# Designing a minibinder against a glutaredoxin

The target is a glutaredoxin from Porcincola intestinalis, a member of a family of small thiol redox proteins. The site is made of loops and nearby helical turns, and includes a cysteine-bearing segment, a patch of acidic residues, a run of tyrosines and a proline-containing loop. The binder is a helical protein of 90 residues.

Target sequence: MKQVKAFILSGCPYCKKARLAYNELCENNASYREVPVDWILEDQQPDIADQYDYYYTPTMYVDEQKVYESHPGQTYEEIRDEVEKVLKAALA

Starting binder: DEEIMKRLLRKVALEALEFLRRLKERGDEDDEEVRREYERISKRFMRFALNYIDVVYGNNGGITAEEMKKRVSSPEGFEEVLKKILELAQ

Structure prediction before any mutation:
Amino acid sequence: MKQVKAFILSGCPYCKKARLAYNELCENNASYREVPVDWILEDQQPDIADQYDYYYTPTMYVDEQKVYESHPGQTYEEIRDEVEKVLKAALA
Amino acid sequence: DEEIMKRLLRKVALEALEFLRRLKERGDEDDEEVRREYERISKRFMRFALNYIDVVYGNNGGITAEEMKKRVSSPEGFEEVLKKILELAQ
Repeated sequence: MKQVKAFILSGCPYCKKARLAYNELCENNASYREVPVDWILEDQQPDIADQYDYYYTPTMYVDEQKVYESHPGQTYEEIRDEVEKVLKAALA
Repeated sequence: DEEIMKRLLRKVALEALEFLRRLKERGDEDDEEVRREYERISKRFMRFALNYIDVVYGNNGGITAEEMKKRVSSPEGFEEVLKKILELAQ
């Protein structure tokens, strides 16, 4: 089972949506709850965030491989689909 | 929210301006450690700036990450961007 690192930023609405989507997915599928997810606030841990190559939050890595990086205009449903893709990749 | 992101962006921008001021005073732009620090600071600034611009203006305000990267790649361009951001994020 692979580890997820999820980079987020305080105040970011897309990050709030990603956390809500993660909670929904885990409620509906117990296997997703077993994936270790490290939620990293880049404003609180900038030295960790500096080591990764991304610009938009949320951005999610599975064992150091970027799987999802946010972009302008994403809907909740689009974000949820991406978060599920990340969780499936970690379980694969 | 937008106000939290604005405060964070201002903090990072002021730190970057202080770095650029020290760089001008010492004149050691060719030092490898200085170049590595420059890249770290400019990339960190870009992360905060691009997210803030997207949230406030939508559609990334019309600027791409690649375009911003070009502007901040030189100390002169970086200083120009930083001053504009600080004016906008008052």

All structures and outcomes here come from computation, not from binding measurements. Each mutant makes one replacement in the running best, initially the starting design, and takes its place only if predicted to be better.

## The acidic patch

Problem 1. Binder R40, in helix 2, lies against target D50 and forms a salt bridge with it. Is the mutant with R to G at position 40 predicted to be the better binder?

Solution. No, it is predicted to be worse. Glycine makes no lasting contact with the target, and the lost charge pairing is a likely cause.

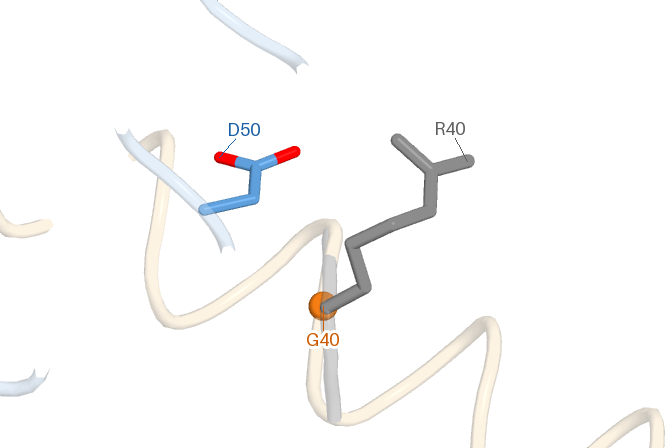
R to G at position 40 near target D50, with the old side chain gray, the new one orange and target residues blue. Throughout, dashed lines are the polar contacts of just the one model drawn; the text counts only contacts that most of the models share.

Problem 2. Binder R44, also in helix 2, rests on target P46 and forms salt bridges with D47 and D50. Does R to Y at position 44 give a stronger predicted binder?

Solution. No, a weaker one. Tyrosine keeps the P46 contact but loses the salt bridges. The binder's own Y52 gains contacts with target L9 and S10, while binder K43 stops packing against target D53 and binder N60 loses its hydrogen bond to target Y56. A large, uncharged ring may suit these acidic surroundings poorly.

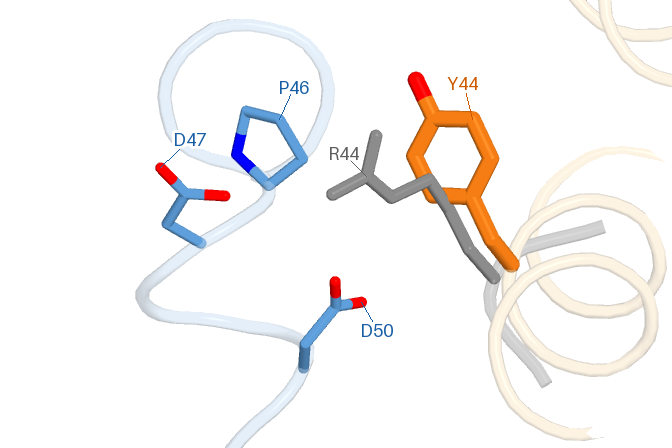
Y replacing R at position 44, with target P46, D47 and D50.

Problem 3. Binder L8, in helix 1, leans on target D43. A quick check on L to I at position 8: predicted gain, loss or wash?

Solution. A wash. Isoleucine still meets D43, although binder R47 no longer packs against target E42. A similarly sized hydrophobic side chain seems to serve equally well.

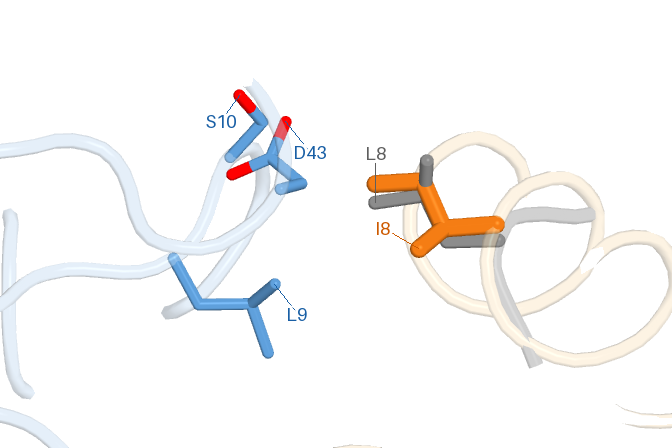
L to I at position 8, beside target L9, S10 and D43.

Problem 4. Binder R44 contacts target P46, D47 and D50. Is R to L at position 44 predicted to improve the binder?

Solution. No, the prediction is worse. Leucine only grazes P46 and forms no salt bridges. Binder R40 and K43 also lose their packing against target D50 and D53, respectively. As with tyrosine, a largely hydrophobic side chain appears ill-suited to this spot.

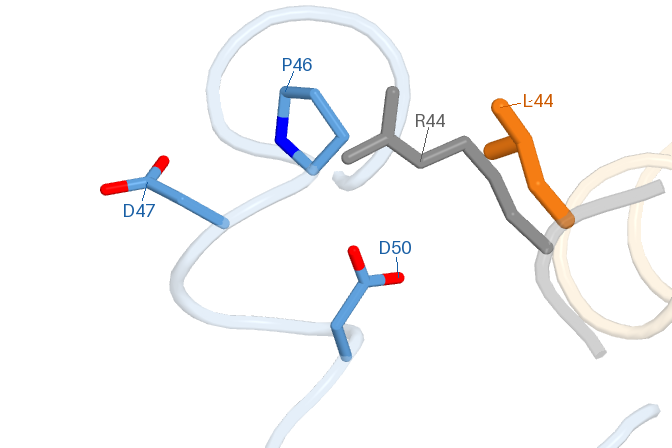
L replacing R at position 44, with target P46, D47 and D50.

Problem 5. Binder L8 sits against the acidic target D43. Is the mutant with L to K at position 8 expected to bind more strongly?

Solution. No, it is expected to bind more weakly, even though lysine keeps the contact and adds a salt bridge to D43. The contacts do not explain this. Perhaps the new pairing fails to repay the loss of a hydrophobic side chain, which isoleucine preserves.

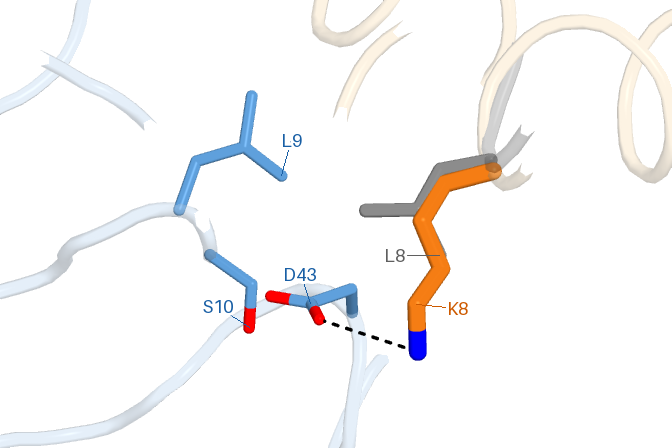
L to K at position 8, beside target L9, S10 and D43.

Problem 6. Binder R40 pairs with target D50. For R to L at position 40, is the prediction a gain, a loss or a wash?

Solution. A large loss. Leucine touches D50 but cannot balance its charge, and binder K43's packing on target D53 and binder N60's hydrogen bond to target Y56 disappear. Setting a greasy group against a carboxylate may be costlier than leaving the space empty, as glycine does.

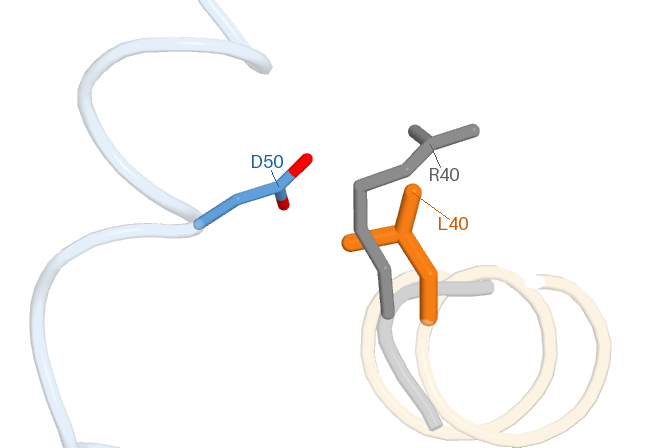
R to L at position 40, next to target D50.

## The tyrosine run

Problem 7. Binder L50, in helix 2, nestles against target Y55 and Y56. Is the mutant with L to E at position 50 predicted to be the better binder?

Solution. No, it is predicted to be far worse. The complex cannot be modelled reliably, so its contacts are unknown. A carboxylate is probably a poor substitute for hydrophobic packing against these rings.

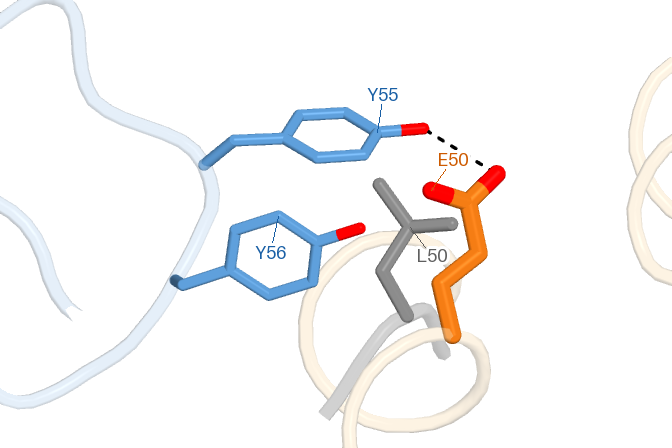
L to E at position 50, with target Y55 and Y56.

Problem 8. Binder R47, in helix 2, lies against target E42, A49, Y54 and Y55, with salt bridges to E42 and D50. Does R to Y at position 47 strengthen predicted binding?

Solution. No, predicted binding is much weaker, and no trustworthy arrangement of the two proteins emerges. Arginine offers a long, flexible chain for packing and a charged tip for the acids. A rigid, neutral ring probably cannot do both jobs.

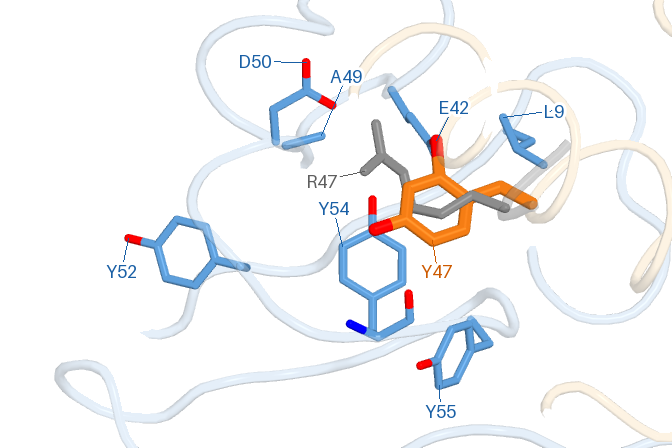
R to Y at position 47, among target residues including E42, A49, D50, Y54 and Y55.

Problem 9. Binder L50 contacts the target's Y55 and Y56. Is L to D at position 50 a predicted gain, loss or wash?

Solution. A large loss, with the binder's placement again uncertain. Acids of both lengths fare badly, which suggests that the trouble is negative charge in place of a hydrophobic group.

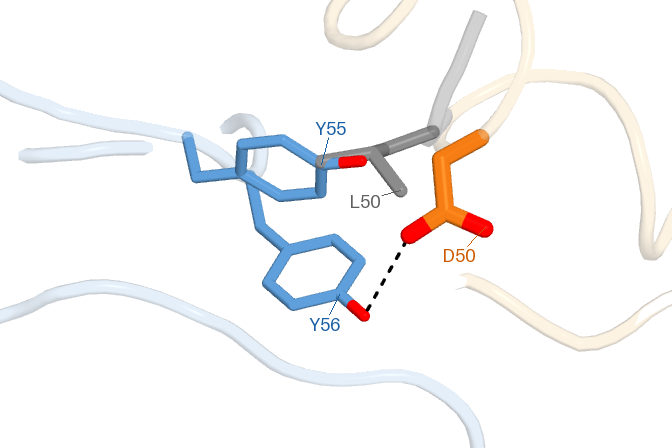
L to D at position 50, with target Y55 and Y56.

## The binder's later helices and the surface around target P72

Problem 10. Binder L82, in helix 4, has no persistent contact with the target. Is L to I at position 82 predicted to make a better binder?

Solution. No, a comparable one. Isoleucine also stays clear of the target, as expected for a conservative replacement outside the interface. Binder N60's hydrogen bond to target Y56 drops out at no evident cost.

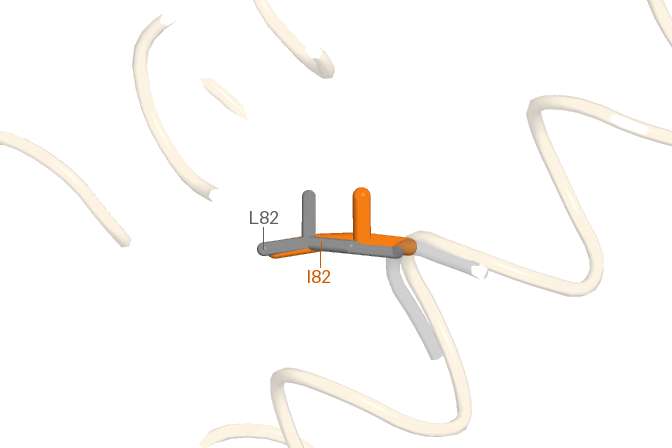
L to I at position 82, with no target residue near enough to draw.

Problem 11. Binder N60, in a loop, touches target Y56 and P72 and hydrogen-bonds to Y56. Is the mutant with N to E at position 60 a stronger predicted binder?

Solution. No, it is predicted to bind about as well. Glutamate holds no regular contact with the target. Meanwhile binder D1 trades its backbone hydrogen bond with target G11 for packing there and a salt bridge to target K16. The N60 contacts appear dispensable, though that shift may compensate.

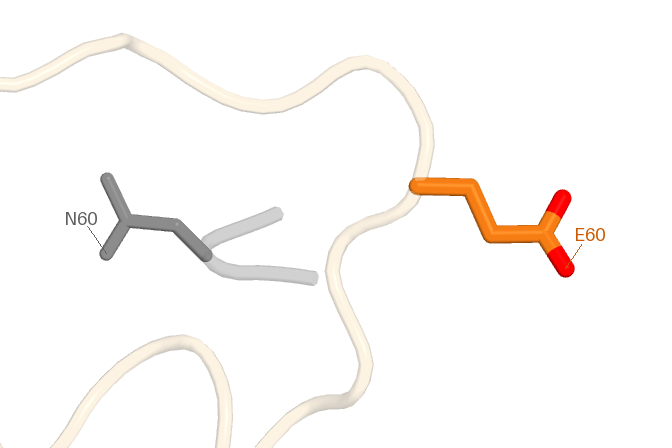
N to E at position 60, with the old binder overlaid on the new pose and no target residue near enough to draw.

Problem 12. Binder D54, in helix 2, touches only target P72. A quick check on D to M at position 54: predicted gain, loss or wash?

Solution. A gain, and this mutant becomes the running best. Methionine contacts target Y14, Y56, H71 and P72, and binder V55 now meets Y14 too. Binder K43's packing on target D53 and binder N60's hydrogen bond to target Y56 are lost. A flexible, nonpolar chain probably fits among these rings better than a short, charged one.

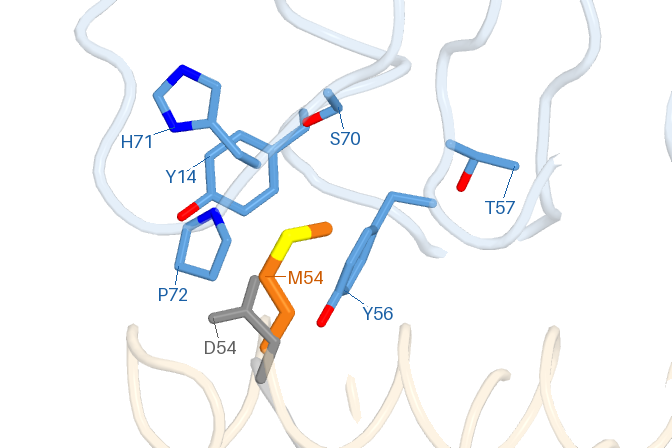
D to M at position 54, among target residues including Y14, Y56, H71 and P72.

Problem 13. Binder N59, in a loop, just brushes target P72. With M54 in place, is N to E at position 59 predicted to be better?

Solution. No, it is predicted to be comparable and is not kept. Glutamate rests more fully on P72, but this peripheral contact seems to add little.

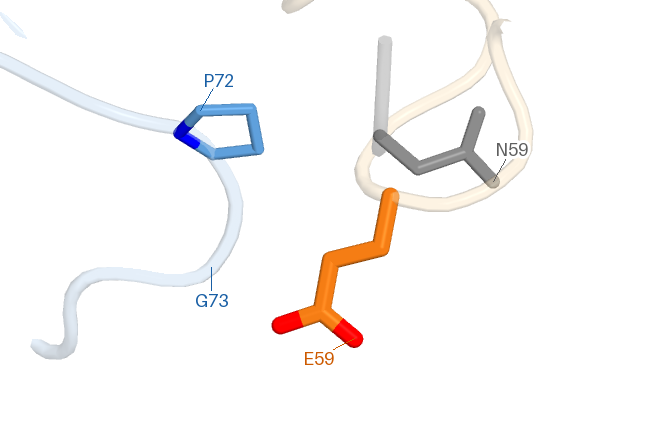
N to E at position 59, near target P72 and G73.

Problem 14. Binder A65, in helix 3, touches target Y55. Is the mutant with A to I at position 65 expected to bind more strongly?

Solution. Yes, it is predicted to be stronger and becomes the running best, carrying both M54 and I65. Isoleucine reaches target Y56 as well as Y55, and binder K69 now lies against Y55. The larger hydrophobic side chain likely covers the rings more fully.

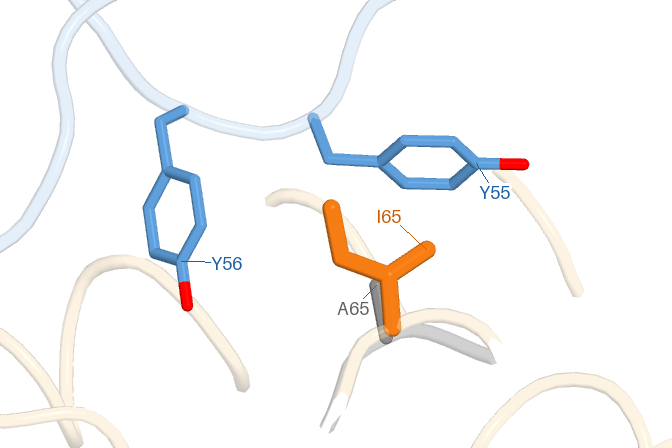
A to I at position 65, with target Y55 and Y56.

## Helix 2 and the target's aspartates

Problem 15. In the running best, binder R44 still rests on target P46 and pairs with D47 and D50. Is R to H at position 44 a predicted gain, loss or wash?

Solution. A wash. Histidine only skims P46 and D50, without salt bridges, so those bridges appear unnecessary in this design. Its polarity may suit the patch better than leucine or tyrosine, or M54 and I65 may make the interface more forgiving.

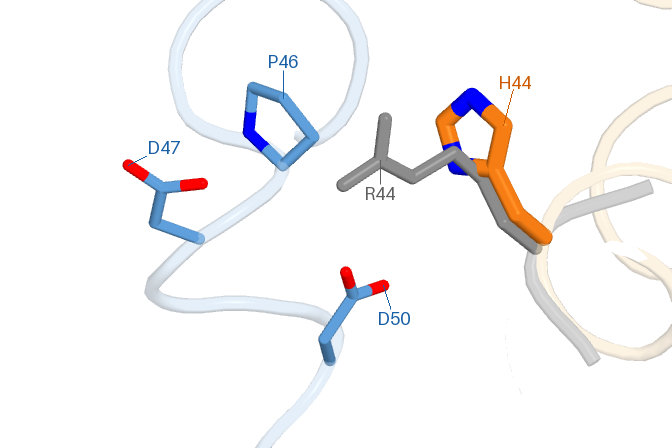
H replacing R at position 44, with target P46, D47 and D50.

Problem 16. Binder K43, in helix 2, hydrogen-bonds to the backbone of target Y52, forms a salt bridge with D53 and lies against Y55. Is K to H at position 43 predicted to be better?

Solution. No, it is predicted to be comparable. Histidine gives up the salt bridge, keeps the Y55 contact and hydrogen-bonds to the backbone of target Y54 instead. Packing plus a backbone hydrogen bond may be enough here.

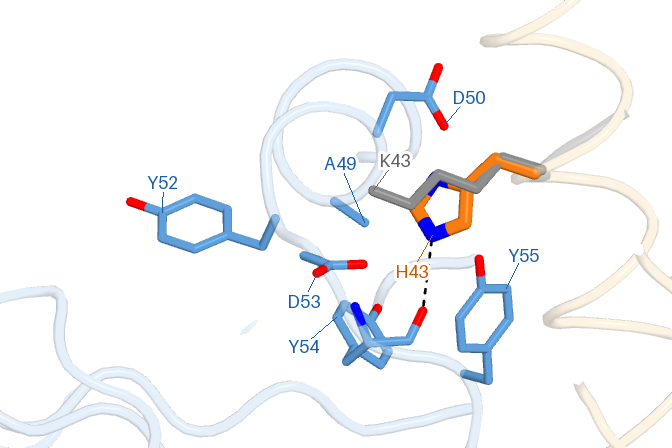
K to H at position 43, near target residues including Y52, D53, Y54 and Y55.

Problem 17. Binder R44 spans target P46, D47 and D50. Does R to K at position 44 give a stronger predicted binder?

Solution. No, it is predicted to bind about as well. Lysine keeps the positive charge but makes only glancing contact with P46 and D50 and no salt bridges. As with histidine, a polar side chain seems sufficient in this background.

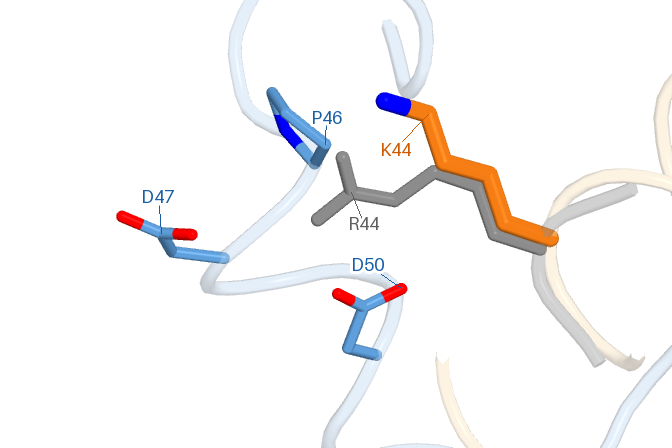
K replacing R at position 44, with target P46, D47 and D50.

## The complete interface

The best design overall carries D to M at position 54 and A to I at position 65. It is predicted to be far better than the start, and its interface is modelled with confidence.

Final binder: DEEIMKRLLRKVALEALEFLRRLKERGDEDDEEVRREYERISKRFMRFALNYIMVVYGNNGGITIEEMKKRVSSPEGFEEVLKKILELAQ

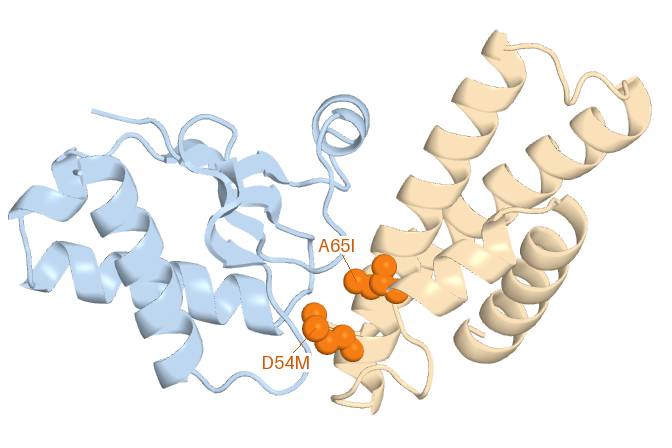
The final complex, with the target pale blue, the binder pale orange and the side chains that differ from the start as orange spheres.

## What this target wants

The predictions favor hydrophobic side chains against the target's rings: binder L50 and I65 on target Y55 and Y56, and binder M54 among target Y14, Y56, H71 and P72. They favor arginine at binder positions 40 and 47, pairing with target D50 and, for R47, E42 as well. Binder position 8 does equally well with leucine or isoleucine.

Binder positions 43 and 44 accept other polar side chains in the final design, histidine at either or lysine at 44, and positions 59, 60 and 82 tolerate the replacements tried. Binder F48 against target L9 and D43, and binder N51 with its hydrogen bonds to target Y55 and T57, also sit in the modelled interface but are untested.

The predictions argue against acids at binder position 50, aspartate at 54, tyrosine at 47, glycine or leucine at 40 and lysine at 8. Leucine and tyrosine at 44 are also disfavored, at least in the starting design.